Side-chain swaps in a minibinder designed against GreA

The target was transcription elongation factor GreA, with this sequence: MTDTQVTWLTQEAFDRLKAELDQLIANRPVIAAEINDRREEGDLRENGGYHAAREEQGQQEARIRQLQELLNNAKVGEAPKQSGVALPGSVVKVYYDDDENDTETFLIATRQEGISDGKLEVYSPNSPLGGALLDAKVGESRTYTVPSGNVVKVTLVSAEPYQG

The starting design was an 86-residue minibinder: QSIEALIAQTRADMRRAMNLMDDAMADIRRLMAQRARVPPGSPEARRIEDLLQEAIMAYGRLQRKLARLREQLRRFEEMLRRLRAQ

The predicted pose of the binder on its target:
């Protein structure tokens, strides 16, 4: 069925998230030991440090579950080694509906733990726009449909590997 | 070709851009309501967030297009006034 969502990541994003997951898992014994030390400090009902440590453990375990789910459903797009084709890891420039003044520049990648520095927008390869552009060559036009039902035409002006 | 025809076309383009902006805003509102009904971080929430981002960016892009069309209209209207003053 089509309800299972695949998350597209650059290799760099995948590696960063995997490293975070590995670090969190490795830190489990440290958190457990910290909780145990707090438990031995007497009356647990009035021990704010013990309760704070338990809350931190809960937050860490939630993050571990989130990362496991994300990475288990991820597909990794390798950064392109050449320009001119829109791939995951490409910075692309496009124009819309045959209006060469109606342009946008963005990175094709997931927004998880974003790569954006606030000046470069990121569109998921799983989104209507990002998905429509995959494998397009400079000069090619693609169409996609927005939720309202309008069909948008987009034309690839440039595609370069992301270097940042 | 005439200035009057350019003005009429620019106004039609502006109306189309405004209608598309209305559609994008309706998408944003609907997607926000859908987002509120699903668990944060879920696969469904991520899909909705991707659609939301596209709609928000489309709205901003259309605002910029409308601004360009407004300036174009102002310029054509000034040209027409100058022509008729002759």
């Amino acid at each position: 069925m089509t309800d299972t969502q695949v998350t597209w990541l650059t290799q760099e994003a995948f590696d960063r998230l995997k490293a975070e997951l590995d670090q969190l898992i490795a830190n489990r014994p440290v958190i457990a030991a910290e909780i145990n030390d707090r438990r031995e400090e007497g009356d647990l009902r009035e021990n704010g440090g013990y309760h704070a440590a338990r809350e931190e453990q809960g937050q860490q375990e939630a993050r571990i579950r989130q990362l496991q789910e994300l990475l288990n459903n991820a597909k990794v797009g390798e950064a392109p080694k050449q320009s001119g084709v829109a791939l995951p890891g490409s910075v692309v420039k496009v124009y819309y509906d045959d209006d060469e003044n109606d342009t946008e520049t963005f990175l094709i990648a997931t927004r998880q733990e974003g790569i954006s520095d606030g000046k470069l927008e990121v569109y998921s390869p799983n989104s209507p726009l990002g998905g429509a552009l995959l494998d397009a060559k400079v000069g090619e036009s693609r169409t996609y449909t927005v939720p309202s039902g309008n069909v948008v035409k987009v034309t690839l002006v440039s595609a370069e590997p992301y270097q940042g | 070709q005439s200035i009057e025809a350019l003005i009429a076309q620019t106004r039609a383009d502006m109306r189309r851009a405004m209608n598309l902006m209305d559609d994008a805003m309706a998408d944003i509102r609907r997607l926000m309501a859908q987002r509120a009904r699903v668990p944060p971080g879920s696969p469904e929430a991520r899909r909705i967030e991707d659609l939301l981002q596209e709609a928000i960016m489309a709205y901003g892009r259309l605002q910029r297009k409308l601004a360009r069309l407004r300036e174009q209209l102002r310029r054509f209207e000034e040209m027409l006034r100058r022509l008729r003053a002759q």

The binder met the target through two helices. On helix 1, D23 hydrogen-bonded to target N150, and D27 lay against target P147 and S148, forming hydrogen bonds to the serine. On helix 2, L51, Q53, E54 and M57 covered a patch that included target R111, E121, Y123, P128 and L129. Further along that helix, R61, K65 and R68 formed salt bridges with target D102 and D99.

All structures and binding changes described here came from a model's prediction of each variant's interface, and none was measured. Each round made one swap in the parent, meaning the best design up to that point, and was compared with it.

Round 1. R46K, on helix 2, left computed binding essentially unchanged. The arginine had only grazed target Q5, E69 and Q112, and the lysine kept no steady contact. The swap preserved the positive charge and seemed to give up little of value. The starting design remained the parent.

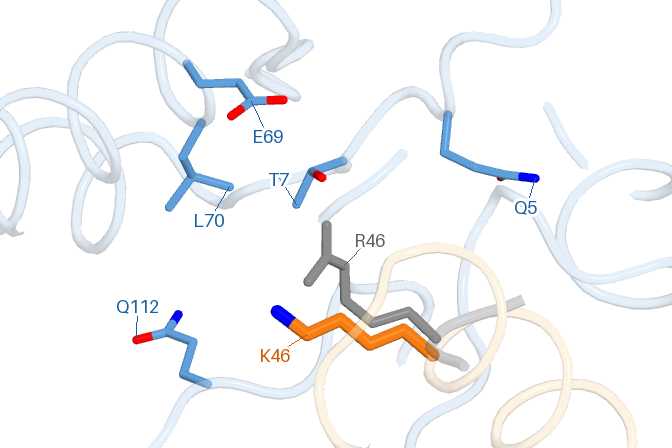
R46K near target Q5, E69 and Q112, with the old side chain in gray, the new one in orange and target residues in blue. Throughout, dashed lines are the polar contacts of just the one model drawn; the text counts only contacts that most of the models share.

Round 2. E54V, on helix 2, was predicted to bind better. The glutamate had rested on target Y123, P128 and L129, with hydrogen bonds to S127 and the L129 backbone. Valine retained only the Y123 contact, while neighboring binder Q53 gained a hydrogen bond to target R111 and a contact with Y123. Holding a carboxylate among largely nonpolar groups may have cost more in lost hydration than its hydrogen bonds repaid. The swap was carried forward.

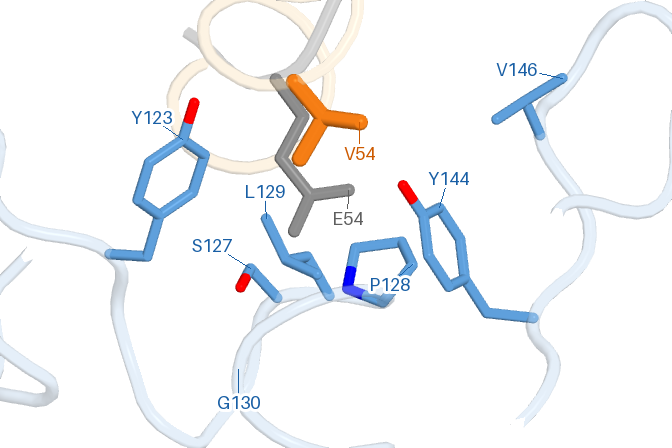
E54V with target Y123, S127, P128, L129 and Y144.

Round 3. D50T ranked far worse. The aspartate on helix 2 had sat against target S127, and with threonine there the complex could no longer be modelled with confidence. The aspartate's charge or shape may have helped seat the helix on this loop, although that modest contact did not account for so large a drop. The parent kept D50.

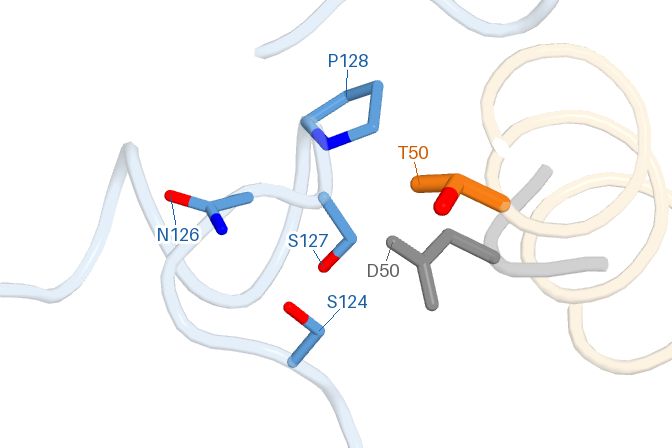
D50T beside target S124, N126, S127 and P128.

Round 4. With D23Q, on helix 1, computed binding went down. The aspartate had hydrogen-bonded to target N150, whereas the longer, neutral glutamine only brushed N150 and S148. Binder L31 picked up a contact with target P147, but this apparently did not make up for the missing hydrogen bond. The swap was dropped.

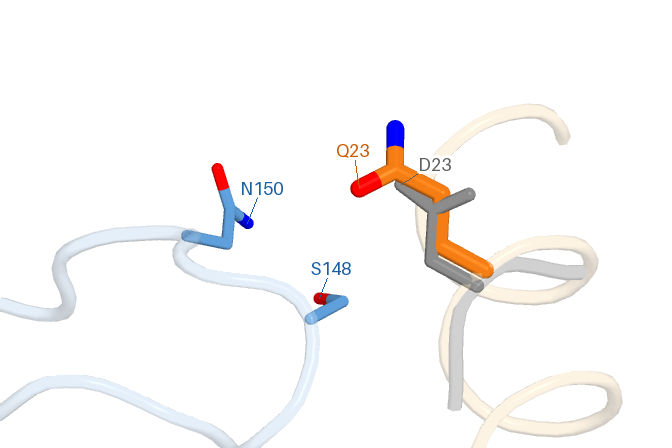
D23Q with target S148 and N150.

Round 5. L51V was computed to be favorable. Leucine and valine at this helix 2 position both lay against target P128 and P147. Elsewhere, binder D23 gained a contact with target S148 and binder V54 with target Y144, while binder Q53 lost its hydrogen bond to target R111. The shorter side chain may have let the binder settle more snugly against the two prolines while keeping a nonpolar contact. The new parent carried E54V and L51V.

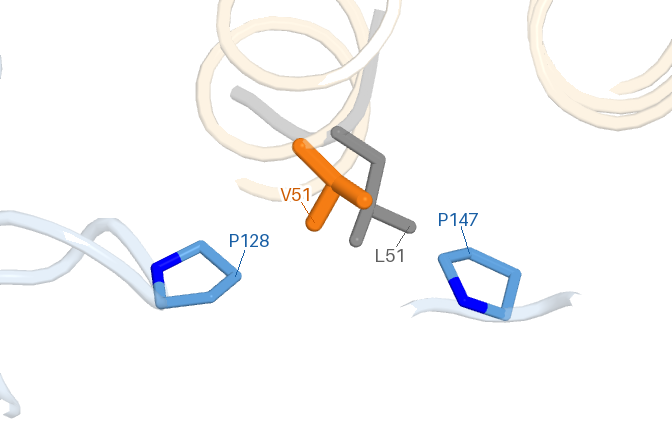
L51V against target P128 and P147.

Round 6. V54L was expected to be a weaker binder. The valine had touched target Y123 and Y144, and leucine kept both while also reaching P128 and L129. Touching more of the target was therefore no advantage. Leucine and the original glutamate both extended to P128 and L129 and both ranked below valine, which suggested that this spot suited a compact side chain. V54 stayed.

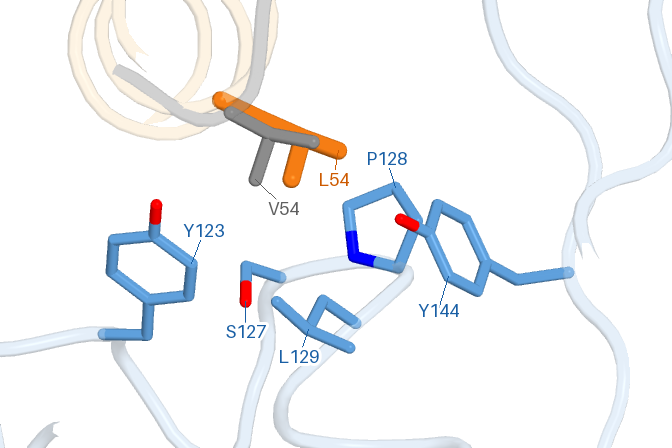
V54L among target Y123, P128, L129 and Y144.

Round 7. Computed binding fell sharply with R68Q. The arginine on helix 2 had formed a salt bridge with target D99, leaned on N101 and hydrogen-bonded to its backbone. Glutamine made no lasting contact, and binder D23 also lost touch with target S148. The likely cause was that a shorter, uncharged side chain could not engage this acidic loop. The parent was unchanged.

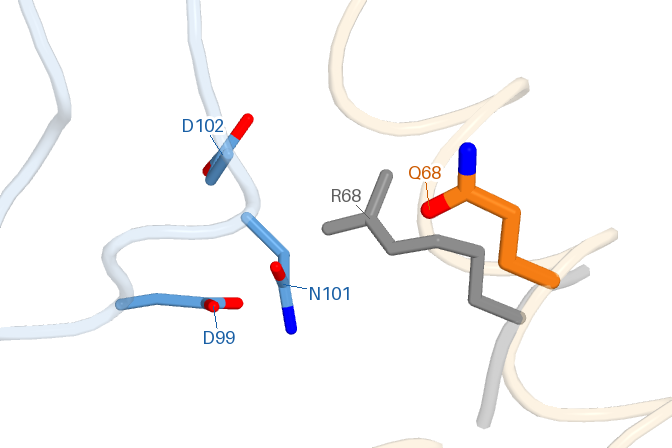
R68Q facing target D99, N101 and D102.

Round 8. K65L was predicted to bind much worse. The lysine, one helical turn from binder R68, had also formed a salt bridge with target D99, and the leucine variant yielded no reliable binding arrangement. Leucine has no way to pair with a carboxylate, so the result was consistent with a need for positive charge opposite D99. K65 was retained.

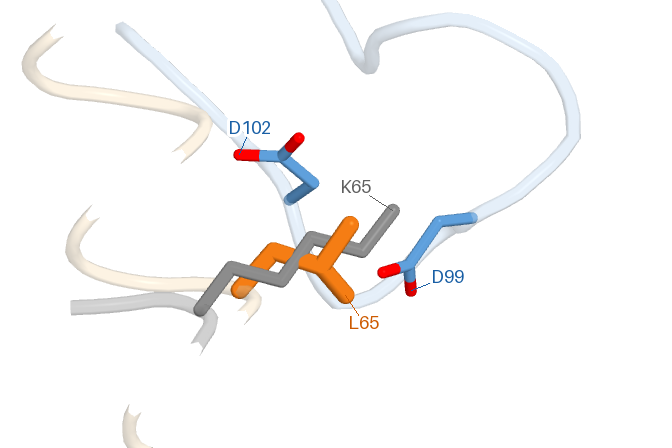
K65L near target D99 and D102, with the variant laid onto the earlier design's pose.

Round 9. R68N was computed to be unfavorable. Like glutamine, asparagine gave up the salt bridge with target D99 and the contacts with N101, and binder D23 again came away from target S148. The penalty was smaller than with glutamine, a difference the contacts did not explain. Both amides pointed to the value of arginine's charge and reach, and R68 stayed.

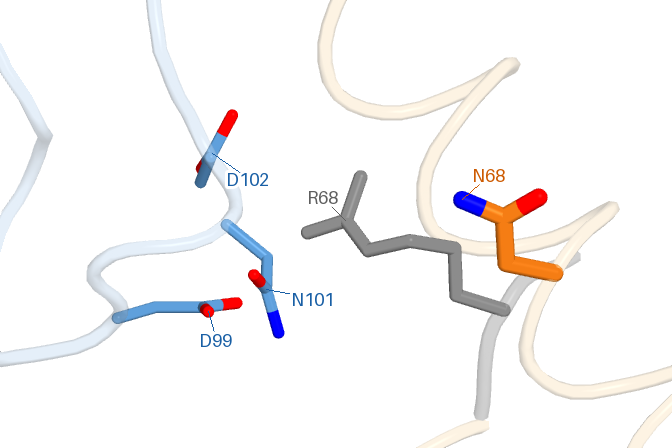
R68N facing target D99, N101 and D102.

Round 10. Q53D, on helix 2, ranked about level with the parent. The glutamine had hydrogen-bonded to the backbone of target V122 and rested on Y123. Aspartate kept the Y123 contact and exchanged the hydrogen bond for a salt bridge with target R111. Binder V54 shifted from target Y123 to L129, binder M57 moved from target E121 to Y96, and binder R64 gained a salt bridge with target E104. These gains and losses appeared to cancel, and the swap was not adopted.

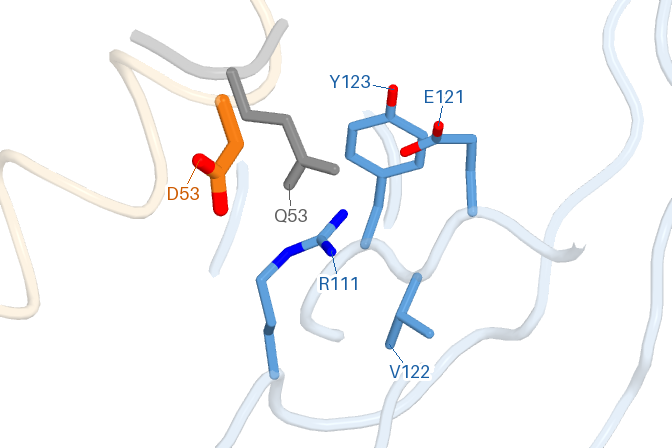
Q53D with target R111, E121, V122 and Y123.

Round 11. L31T made no clear difference to predicted binding. Both side chains at this helix 1 position only skimmed target P147, so the change to a smaller, more polar residue probably had little to disturb. The parent kept L31.

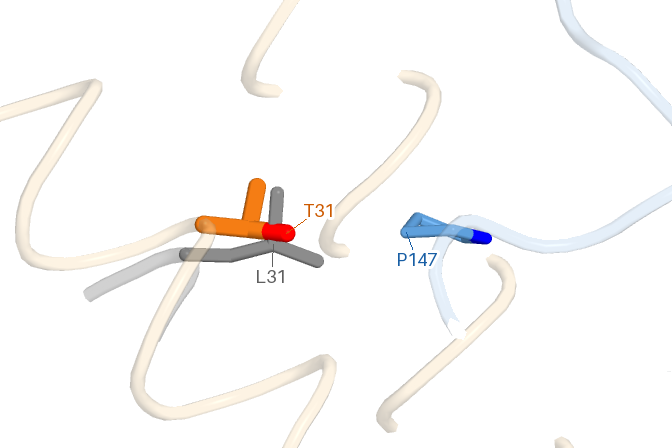
L31T near target P147.

Round 12. Computed binding went up with Q53H. In place of glutamine's hydrogen bond to the target V122 backbone, histidine hydrogen-bonded to both R111 and E121 and lay against those two residues and Y123. Binder V54 lost its contact with target Y144. An imidazole ring can donate and accept hydrogen bonds at once, which plausibly suited a site offering a basic residue, an acidic residue and an aromatic ring. Q53H joined E54V and L51V in the parent.

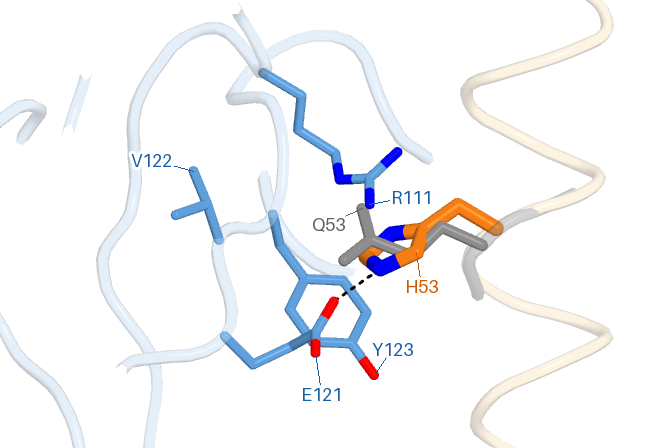
Q53H with target R111, E121, V122 and Y123.

Round 13. H53E was expected to be a much weaker binder. Glutamate formed a salt bridge with target R111, hydrogen-bonded to the S124 backbone and stayed on Y123, but it lost histidine's contacts with E121. Binder V54 moved off target Y123 and onto P128 and Y144. Neither acid tried at position 53 improved on its parent despite pairing with R111, perhaps because neither could also engage the like-charged E121. H53 was kept.

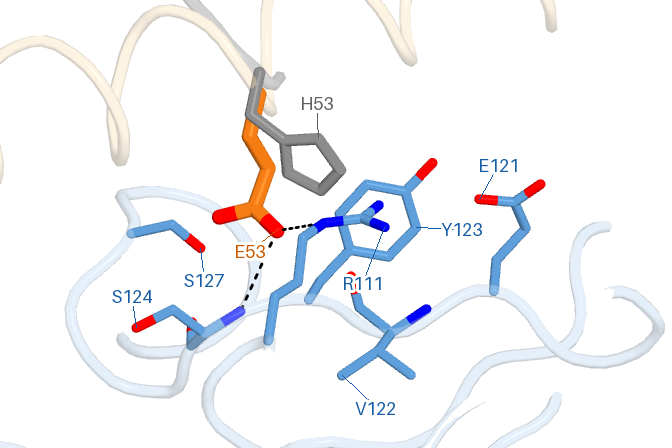
H53E with target R111, E121, Y123 and S124.

Round 14. L83Q was computed to be roughly neutral. Near the end of helix 2, neither leucine nor glutamine had any consistent contact with the target. Binder L20 lost a contact with target N150, with no evident cost. The swap was not carried forward.

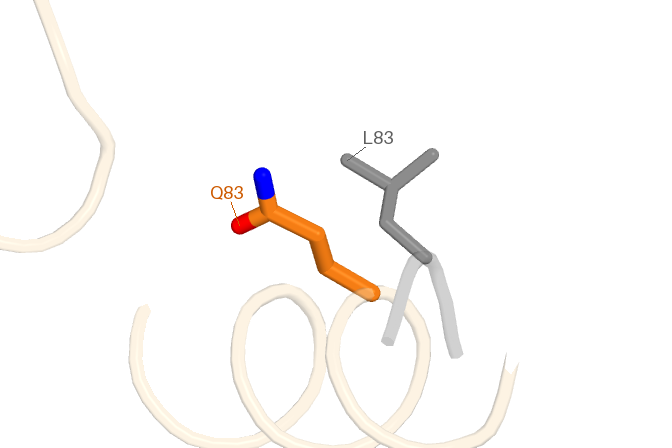
L83Q, with no target residue close enough to be drawn.

Round 15. E78R ranked about the same as the parent. This helix 2 position held no stable contact with the target before or after, which probably explained why even a charge reversal mattered so little. The contact between binder L20 and target N150 was again lost. The parent stood.

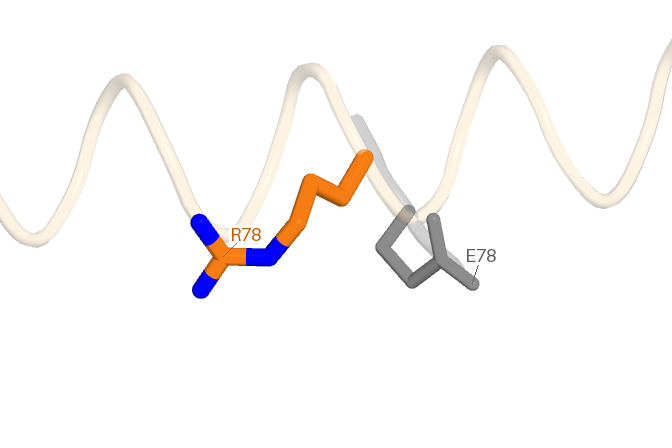
E78R, with no target residue close enough to be drawn.

Round 16. Predicted binding held steady with N19Q. The swap lengthened an amide side chain on helix 1 by one carbon, and neither form engaged the target steadily. N19 was retained.

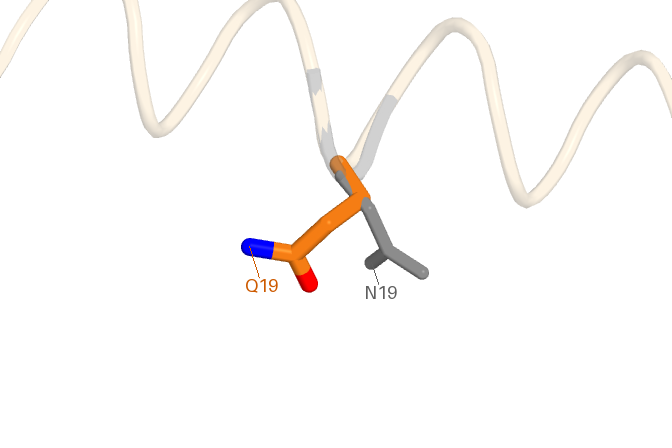
N19Q, with no target residue close enough to be drawn.

The best design overall was the one from round 12, carrying L51V, Q53H and E54V. It ranked far better than the starting design, and its interface was predicted with confidence.

Its sequence was: QSIEALIAQTRADMRRAMNLMDDAMADIRRLMAQRARVPPGSPEARRIEDVLHVAIMAYGRLQRKLARLREQLRRFEEMLRRLRAQ

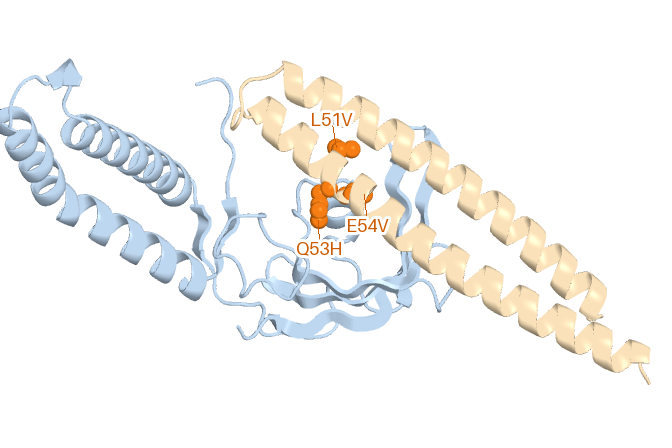
The whole final complex, with the target in pale blue, the binder in pale orange and the side chains that differ from the start as orange spheres.

Taken together, the predictions favored compact nonpolar side chains at binder positions 51 and 54, with valine against target P128 and P147 at the first and against Y123 at the second. At binder position 53 they favored histidine, which bridged target R111 and E121. They also favored keeping the long, positive binder residues K65 and R68 opposite target D99, and the aspartates at binder positions 23 and 50, next to target N150 and S127. Binder D27, M57 and R61 kept their contacts in the final model, but their preferences were never tested.

The changes to avoid, by the same predictions, were neutral replacements opposite target D99, the longer leucine at binder position 51 or 54, glutamate at 53 or 54, glutamine at 23 and threonine at 50. Swaps at peripheral binder positions 19, 31, 46, 78 and 83 had little computed effect. Close fit and matched charge at the main contacts appeared to matter more than simply touching more of the target.